The target is coenzyme PQQ synthesis D from Alphaproteobacteria, and the binder is a helical minibinder of 84 residues.

Target sequence: MSETAQAPGQGVGQGSGIVPRLPRGVRLKFDETRGQWLLLAPERLVKVDDIAVAILKRCDGVATIEAIVEDLAATFAADRAQIDADVRRLLNELAAKRMVDL
Starting binder sequence: MSEEKKRYKKMLEFLEKLYELVKEGKLTDEDEILYKMAMAREDAGIPPGFMQEAVRKAAKNPEDLSILQLIELYIKQYKKLVNQ

Predicted starting complex, target first:
């Protein structure tokens, strides 16, 4: 019992521990009339494709980006590195519009 | 009144009507409320996300806001622009 483990430092890994979420007033909605998915906000409306929807449905304020990537890669039997790149690109774009909190 | 103030006034009038509908329970679907707000902003000719930062800064606990309180914050910010 001679060693003490310390908690990992914040901000060491790229995207490690980041838990994305949709902020208050931002909601994902299927527009039945036009057959398309929308990301709604009080003064902004963005059309999103099926891949974006799969990502955004997992932005629940609990799952880390790493967990989201693992789940999507397994679900779609897809290359994890490609999924990671797509997830980060989308979330950074939407965070710039304040439609995702990182 | 300047063209900008005319746009803000148009949005403010919409928000005040929306507020009353929501308060009276005549419109309860939050998705529809948000959709109507985004479309009203576009119809008034206001750029996307124009008031977003002002409302965010005015809210103490934005995650705890009811939809009615959120609309009220937008009304407050637009009133400042119309009345200056």
């Amino acid at each position: 019992m001679s060693e003490t483990a310390q908690a990992p430092g914040q901000g060491v890994g790229q995207g490690s521990g980041i838990v994305p979420r949709l902020p208050r007033g931002v909601r994902l909605k299927f527009d039945e009339t036009r057959g398309q998915w929308l990301l709604l906000a009080p003064e902004r409306l963005v059309k999103v494709d099926d891949i974006a929807v799969a990502i955004l449905k997992r932005c629940d304020g609990v799952a880390t980006i790493e967990a989201i990537v693992e789940d999507l890669a397994a679900t779609f039997a897809a290359d994890r590195a490609q999924i990671d790149a797509d997830v980060r690109r989308l979330l950074n774009e939407l965070a710039a519009k304040r439609m995702v909190d990182l | 009144m300047s063209e900008e103030k005319k746009r803000y006034k148009k949005m403010l009038e919409f928000l005040e009507k929306l507020y009353e509908l929501v308060k009276e329970g005549k419109l309860t679907d939050e998705d529809e409320i948000l959709y109507k707000m985004a479309m009203a902003r576009e119809d008034a000719g206001i750029p996307p996300g124009f008031m977003q930062e002002a409302v965010r800064k005015a809210a103490k606990n934005p995650e705890d806001l009811s939809i009615l309180q959120l609309i009220e914050l937008y009304i407050k910010q637009y009133k400042k622009l119309v009345n200056q």

The site on the target has three parts. One is a strongly basic stretch running from Arg21 through Arg24 and Arg27 to Lys29. Next comes a pair of strands with greasy residues, Leu38, Leu40 and Leu45, joined by a turn at Pro42 and Glu43, with Arg44 alongside. The third is the far end of the chain, where Arg98 and Asp101 sit. Basic side chains dominate, so Glu43 and Asp101 stand out as the acidic exceptions.

The starting binder meets this surface mainly with its second helix (Glu30 to Arg41), the loop and third helix that follow (Pro48 to Arg56), a second loop (around Glu63), and two tyrosines on its last helix, Tyr74 and Tyr78.

Every structure and every verdict on binding here is computed; nothing has been measured. Each design below is compared with the parent, meaning the best design so far.

## Design 1: Tyr35Gln and Tyr74Asn

These swaps replace two binder tyrosines, one on helix 2 and one on helix 4, with smaller polar amides. The double variant plausibly binds the target far worse than the parent, which stays as it is. In the parent, Tyr35 lies against the target's Leu38, Leu40 and Leu45, while Tyr74 covers Pro42 and Glu43. Neither replacement settles into a reliable modelled position. Losing aromatic surface over greasy residues is a likely reason, but the pair cannot show which swap matters more.

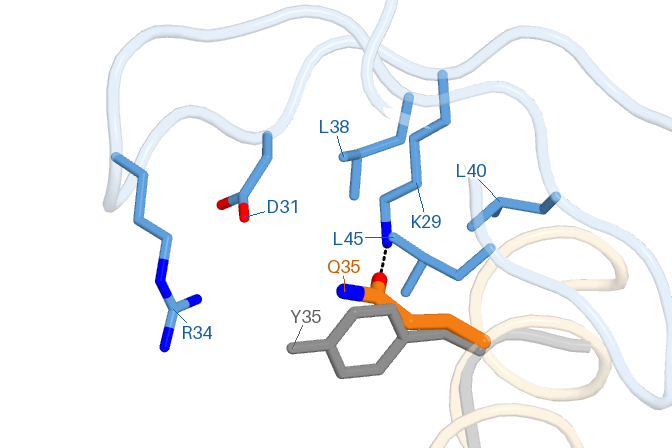
Tyr35Gln beside the target's Leu38, Leu40 and Leu45, with the old side chain in gray, the new one in orange and the target's residues in blue. The close-ups each come from a single predicted structure, whose polar contacts are dashed; the text follows the consensus of the predictions, so the two can differ.

## Design 2: Ala38Lys

Ala38 sits on the binder's helix 2, close to the target's turn. The Ala38Lys variant is predicted to bind less strongly than the parent, so the parent is kept. The backbone hydrogen bond to the target's Pro42 survives, as does the contact with Leu45, and the longer side chain now also reaches Arg44. Placing a lysine beside an arginine brings two positive charges together, which may explain the predicted loss. Some neighboring contacts also go, including Tyr35 against the target's Leu38.

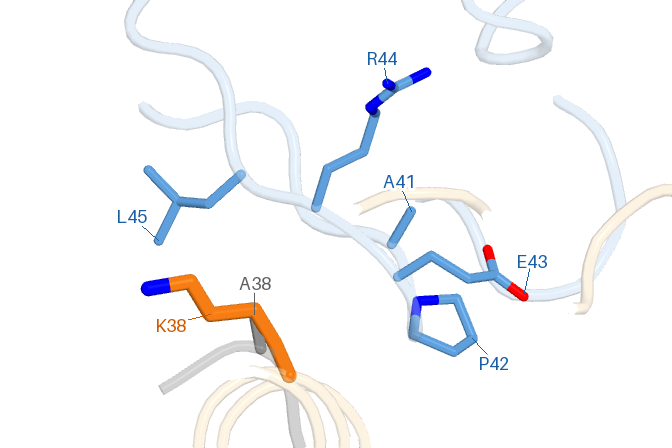
Ala38Lys near the target's Pro42, Arg44 and Leu45.

## Design 3: Gln52Ser and Ala58Ser

Both swaps are on the binder's helix 3, and both put in a small serine. Our calculations indicate that together they favor complex formation with the target, and this design becomes the new parent. Gln52 gives up a hydrogen bond to the backbone of the target's Lys97 and its contact with Arg98; Ser52 only grazes Glu43. Residue 58 has no steady target contact before or after. Elsewhere, the binder's Arg56 gains a salt bridge with the target's Asp101, a pairing of opposite charges that may contribute to the gain. The two swaps are not separated.

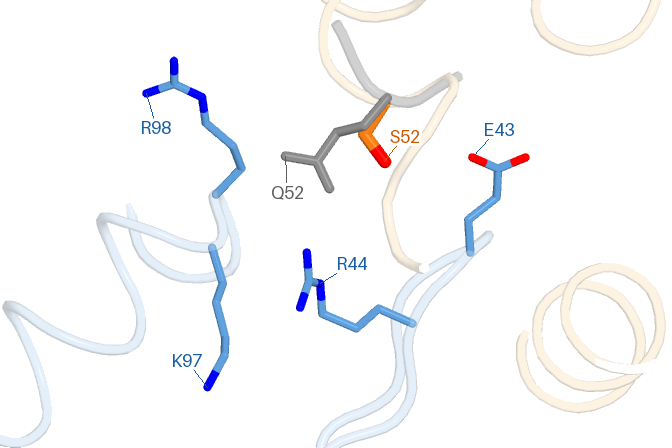
Gln52Ser near the target's Glu43, Lys97 and Arg98.

## Design 4: Arg41Glu

This swap reverses the charge at a helix 2 position facing the target's turn. With Arg41Glu in place, the target is predicted to be engaged far worse than by the parent, which remains in use. Arg41 hydrogen-bonds to the backbone of the target's Glu43 and lies against that residue. Glu41 finds no dependable position in the model. A negative side chain next to the target's own glutamate would be expected to repel it, which fits the size of the drop.

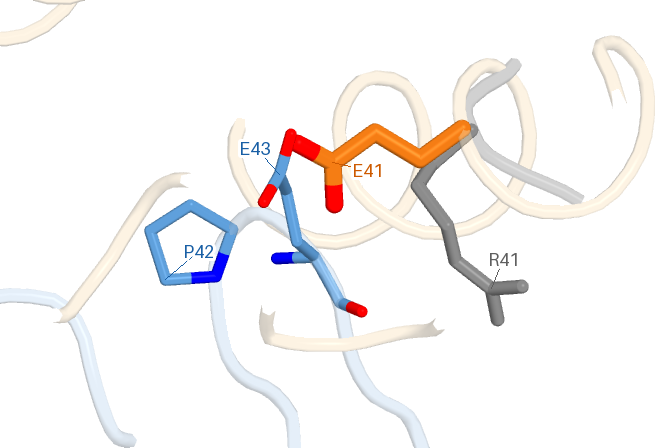
Arg41Glu, laid onto the earlier design's pose, beside the target's Pro42 and Glu43.

## Design 5: Ser66Pro

Ser66 belongs to the binder's second loop, just before helix 4. The proline variant plausibly binds the target far worse, and the parent is unchanged. At the position itself almost nothing differs: serine and proline alike make only slight contact with the target's Arg24. Further away, the binder's Glu30 no longer lies against Arg27, while Glu53 gains contact with Arg98. These small exchanges do not explain so large a predicted loss.

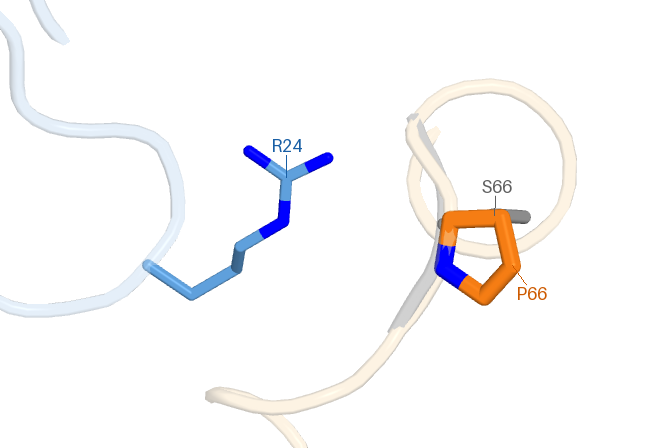
Ser66Pro near the target's Arg24.

## Design 6: Phe50Val and Met51Val

Here two large side chains at the start of the binder's helix 3 both become valine. The variant is predicted to bind less strongly than the parent, which carries on. Phe50 and Met51 each hydrogen-bond to the target's Glu43 through their backbones, and both bonds disappear, along with the one from neighboring Gly49. Valine still has a backbone able to make such bonds, so the likelier reading is that the smaller side chains let this segment shift. The two swaps share that result.

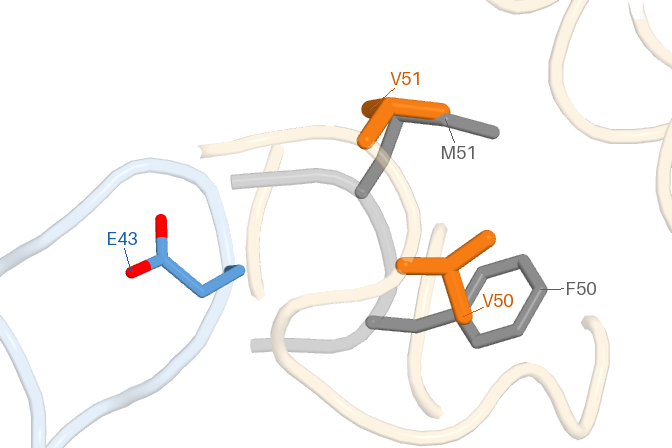
Phe50Val and Met51Val near the target's Glu43.

## Design 7: Tyr74Arg

Tyr74, on the binder's helix 4, is now changed alone, to arginine. Our calculations indicate that the swap strongly disfavors complex formation with the target, so the parent holds. The tyrosine covers the target's Pro42 and Glu43; the arginine has no reliable modelled position. Its positive charge might have been expected to suit Glu43, yet that does not rescue the design. The loss of an aromatic face against Pro42 may be what counts.

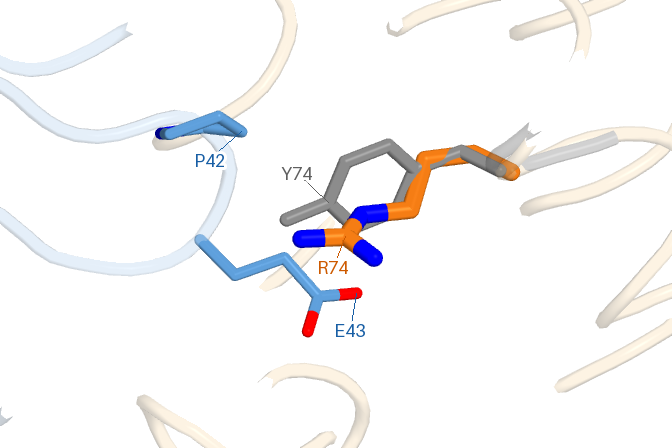
Tyr74Arg, laid onto the earlier design's pose, beside the target's Pro42 and Glu43.

## Design 8: Phe50Arg

This swap puts a long charged side chain at Phe50, at the start of the binder's helix 3. With it in place, the target is predicted to be engaged far worse than by the parent, which is retained. The backbone hydrogen bond from residue 50 to the target's Glu43 fades to a slight touch, even though the new charge is opposite to glutamate's. The binder also loses Glu30's contact with Arg27 and Tyr35's hydrogen bond to Arg34. As with the valine pair, the large greasy side chain seems to help keep the segment in place.

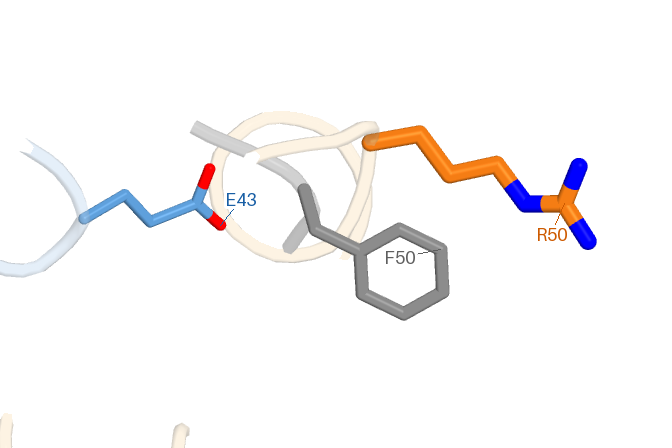
Phe50Arg near the target's Glu43.

## Design 9: Arg41His

Position 41 on helix 2 changes again, this time to histidine. The variant plausibly binds the target better than the parent, and it takes over as parent. His41 hydrogen-bonds to the backbone of the target's Pro42, where Arg41 had used that of Glu43, and it still rests against Glu43. Around it, Tyr74 gains a hydrogen bond to Glu43 while Tyr78 loses its own. Gly49 still bonds to Glu43 through its backbone, though no longer backbone to backbone. A smaller polar ring appears to suit the turn.

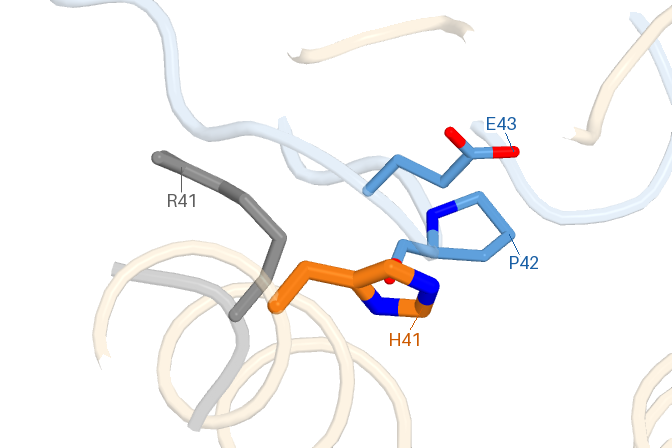
Arg41His beside the target's Pro42 and Glu43.

## Design 10: Gly49Ser

Gly49 sits in the binder's loop before helix 3, and serine adds a small polar side chain there. The variant is predicted to bind about as strongly as the parent, which is kept. The backbone hydrogen bond to the target's Glu43 persists, and the new side chain adds one to the backbone of Lys97. The binder's Asp31 also gains a salt bridge with Lys29. These extra polar contacts bring no clear predicted gain, perhaps because they replace contacts with water.

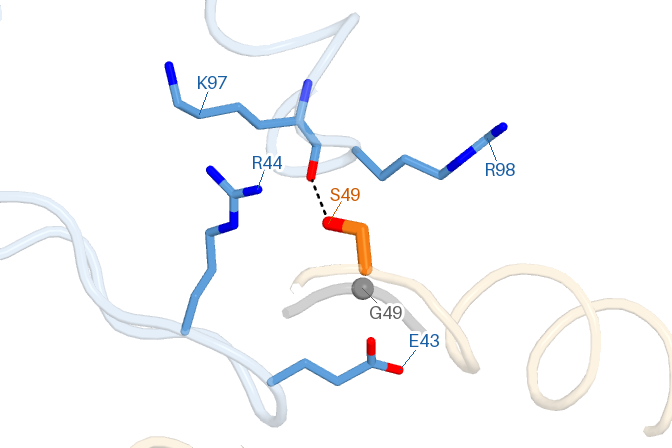
Gly49Ser near the target's Glu43, Lys97 and Arg98.

## Design 11: Pro62Gln and Leu70Asn

One swap is in the binder's second loop and the other on helix 4; both bring in a polar amide. Our calculations indicate that the pair strongly disfavors complex formation with the target, and the parent stays. Pro62 makes only slight contact with the target's Arg24, and Leu70 does little more with Gly25 and Pro42, yet neither replacement finds a dependable position. Such faint contacts do not account for the loss. A polar residue in place of a greasy leucine may disturb the binder itself, but the pair leaves that open.

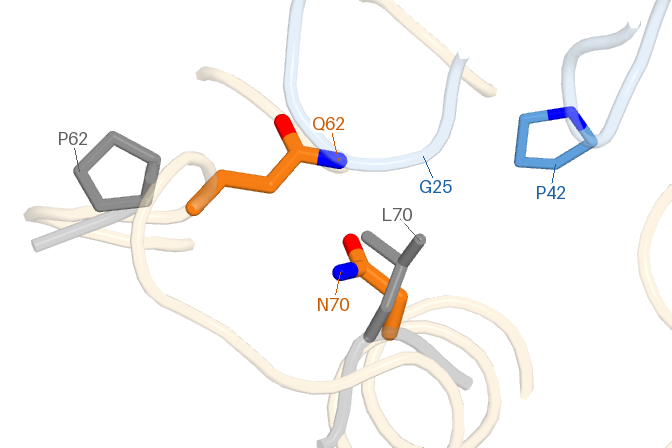
Pro62Gln and Leu70Asn near the target's Gly25 and Pro42.

## Design 12: Gly49Asn

The binder's Gly49 now becomes asparagine, larger than serine but also polar. With this swap, the target is predicted to be engaged about as well as by the parent, which does not change. Asn49 keeps the backbone hydrogen bond to the target's Glu43, adds a side-chain bond to the backbone of Lys97, and lies against Arg98. The position seems to tolerate small polar side chains without drawing a clear benefit from them.

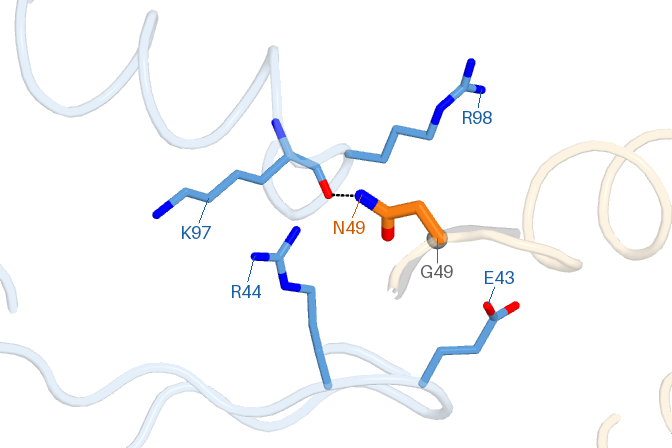
Gly49Asn near the target's Glu43, Lys97 and Arg98.

## Design 13: Glu30Leu and Arg56Ser

These swaps remove one charged residue from the binder's helix 2 and one from helix 3. The double variant plausibly binds the target worse, so the parent continues. Glu30 has a salt bridge with the target's Arg24 and contact with Arg27; Leu30 keeps only the contact. Arg56 has a salt bridge with Asp101, and Ser56 has no steady partner. Losing two pairings of opposite charge is a plausible cause, with the share of each unknown.

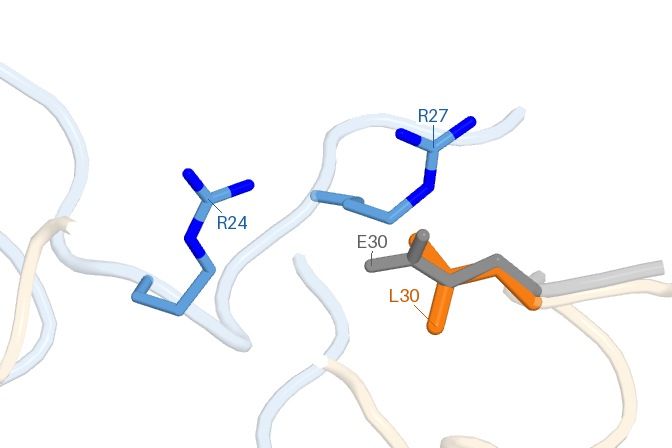
Glu30Leu near the target's Arg24 and Arg27.

## Design 14: Met37Ile

Met37 lies on the binder's helix 2, against the target's Pro42. The isoleucine variant is predicted to bind far less strongly than the parent, which is retained. Ile37 still touches Pro42, and Glu30 even gains a salt bridge with Arg27, while Asp31 loses contact with Leu40. The contacts do not explain a drop of this size. The change in side-chain shape may matter, but that is only a guess.

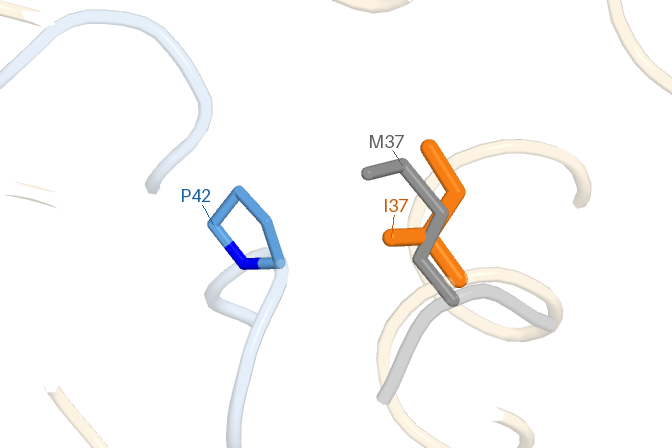
Met37Ile beside the target's Pro42.

## Design 15: Arg56Leu and Tyr74His

One swap takes the charge from the binder's helix 3, and the other exchanges the helix 4 tyrosine for a smaller ring. Our calculations indicate that together they strongly disfavor complex formation with the target; the parent stands. Leu56 loses the salt bridge with Asp101. His74 still covers Pro42 but gives up both its contact with Glu43 and its hydrogen bond to it. Fewer polar partners on the target's two acidic residues could account for the loss, though not for how it divides.

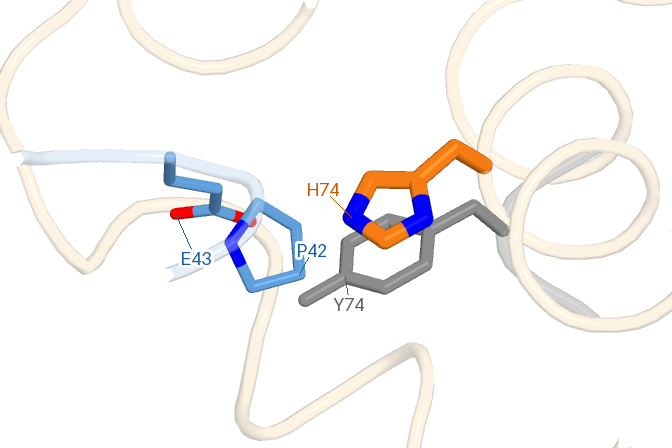
Tyr74His beside the target's Pro42 and Glu43.

## Design 16: Glu53Gln

Glu53, on the binder's helix 3, loses its charge but keeps nearly its size. With Glu53Gln in place, the target is predicted to be engaged about as well as by the parent, which is carried on. The salt bridge with the target's Arg98 gives way to a hydrogen bond and closer packing against the same residue. That exchange may roughly balance out.

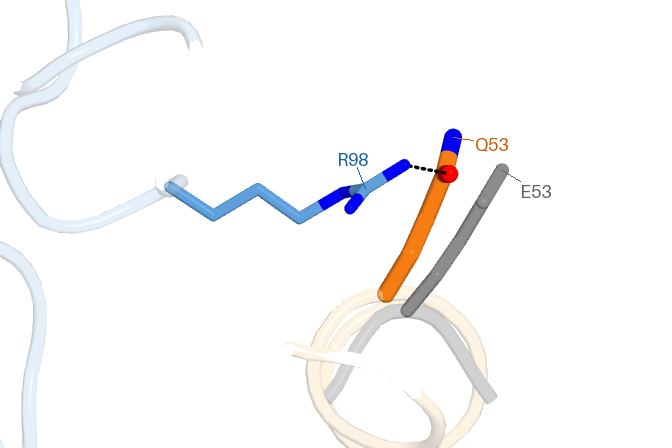
Glu53Gln beside the target's Arg98.

## Design 17: Pro62Tyr

Pro62, in the binder's second loop, becomes a large aromatic residue with a hydroxyl. The variant plausibly binds the target better than the parent and replaces it. Where proline only grazes Arg24, Tyr62 lies against it and hydrogen-bonds to its backbone. A side chain with both a broad ring and a polar group likely makes more of this part of the basic stretch.

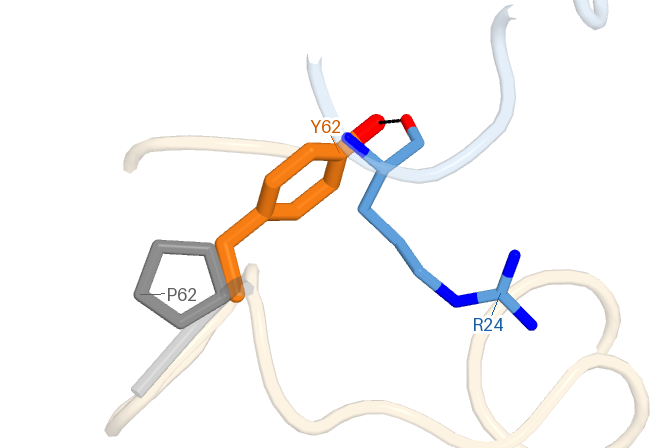
Pro62Tyr beside the target's Arg24.

## Design 18: Glu30Tyr

This swap puts a tyrosine at Glu30 on the binder's helix 2. The variant is predicted to bind less strongly than the parent, which stays. Tyr30 still lies against the target's Arg27, but the salt bridge with Arg24 is gone. Since the swap is made alone, it supports the view that the negative charge matters here.

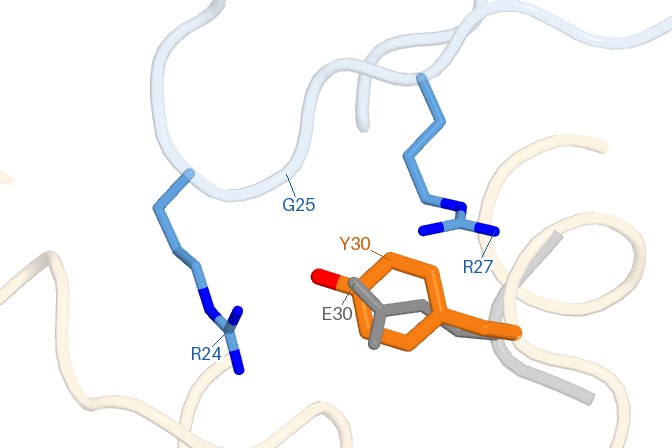
Glu30Tyr near the target's Arg24, Gly25 and Arg27.

## The best design

The best design overall is the parent from Pro62Tyr. It differs from the starting binder by Arg41His, Gln52Ser, Ala58Ser and Pro62Tyr, and it is predicted to bind far better than that start.

Final binder sequence: MSEEKKRYKKMLEFLEKLYELVKEGKLTDEDEILYKMAMAHEDAGIPPGFMSEAVRKSAKNYEDLSILQLIELYIKQYKKLVNQ

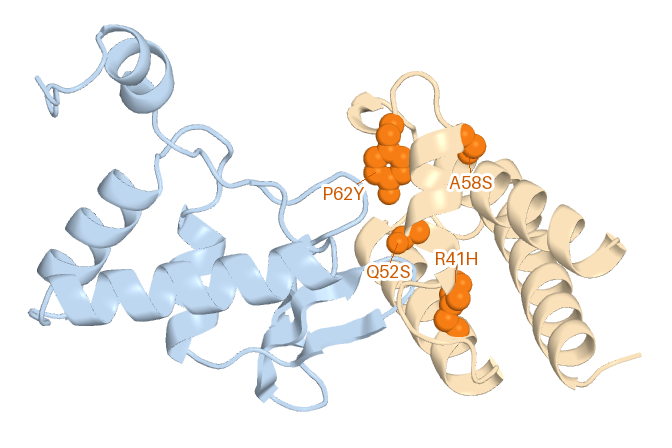
The whole final complex, with the target in pale blue, the binder in pale orange and the side chains that differ from the start as orange spheres.

## What this target wants from a binder

The predictions favor acidic side chains over the basic stretch. Glu30 pairs with the target's Arg24, and both swaps tried there, one alone and one in a pair, are predicted to be worse. Glu63 and Asp31 make similar pairings with Arg21 and Arg27 but are never tested. At Arg98, a neutral glutamine does about as well as Glu53, so charge looks less critical there.

Around the turn at Pro42 and Glu43, the predictions favor a tyrosine at binder position 74. Arginine alone is far worse, and asparagine and histidine also fail, though each came with another swap. Position 41 favors a polar ring over arginine and does badly with a negative charge. Met37 is best left alone, as is Phe50, where arginine is far worse. Valine at 50 also does poorly, though only alongside Met51Val. Tyr35 seems well matched to the target's leucines, but it is tested only in a pair.

Position 62 rewards a tyrosine that can reach Arg24. Position 49 accepts small polar residues with no clear gain. Arg56 probably earns its place by pairing with Asp101, although both swaps there came with others. What to avoid is a lysine at 38, next to the target's Arg44; a negative charge at 41, next to Glu43; and a proline at 66, for reasons the contacts leave unexplained.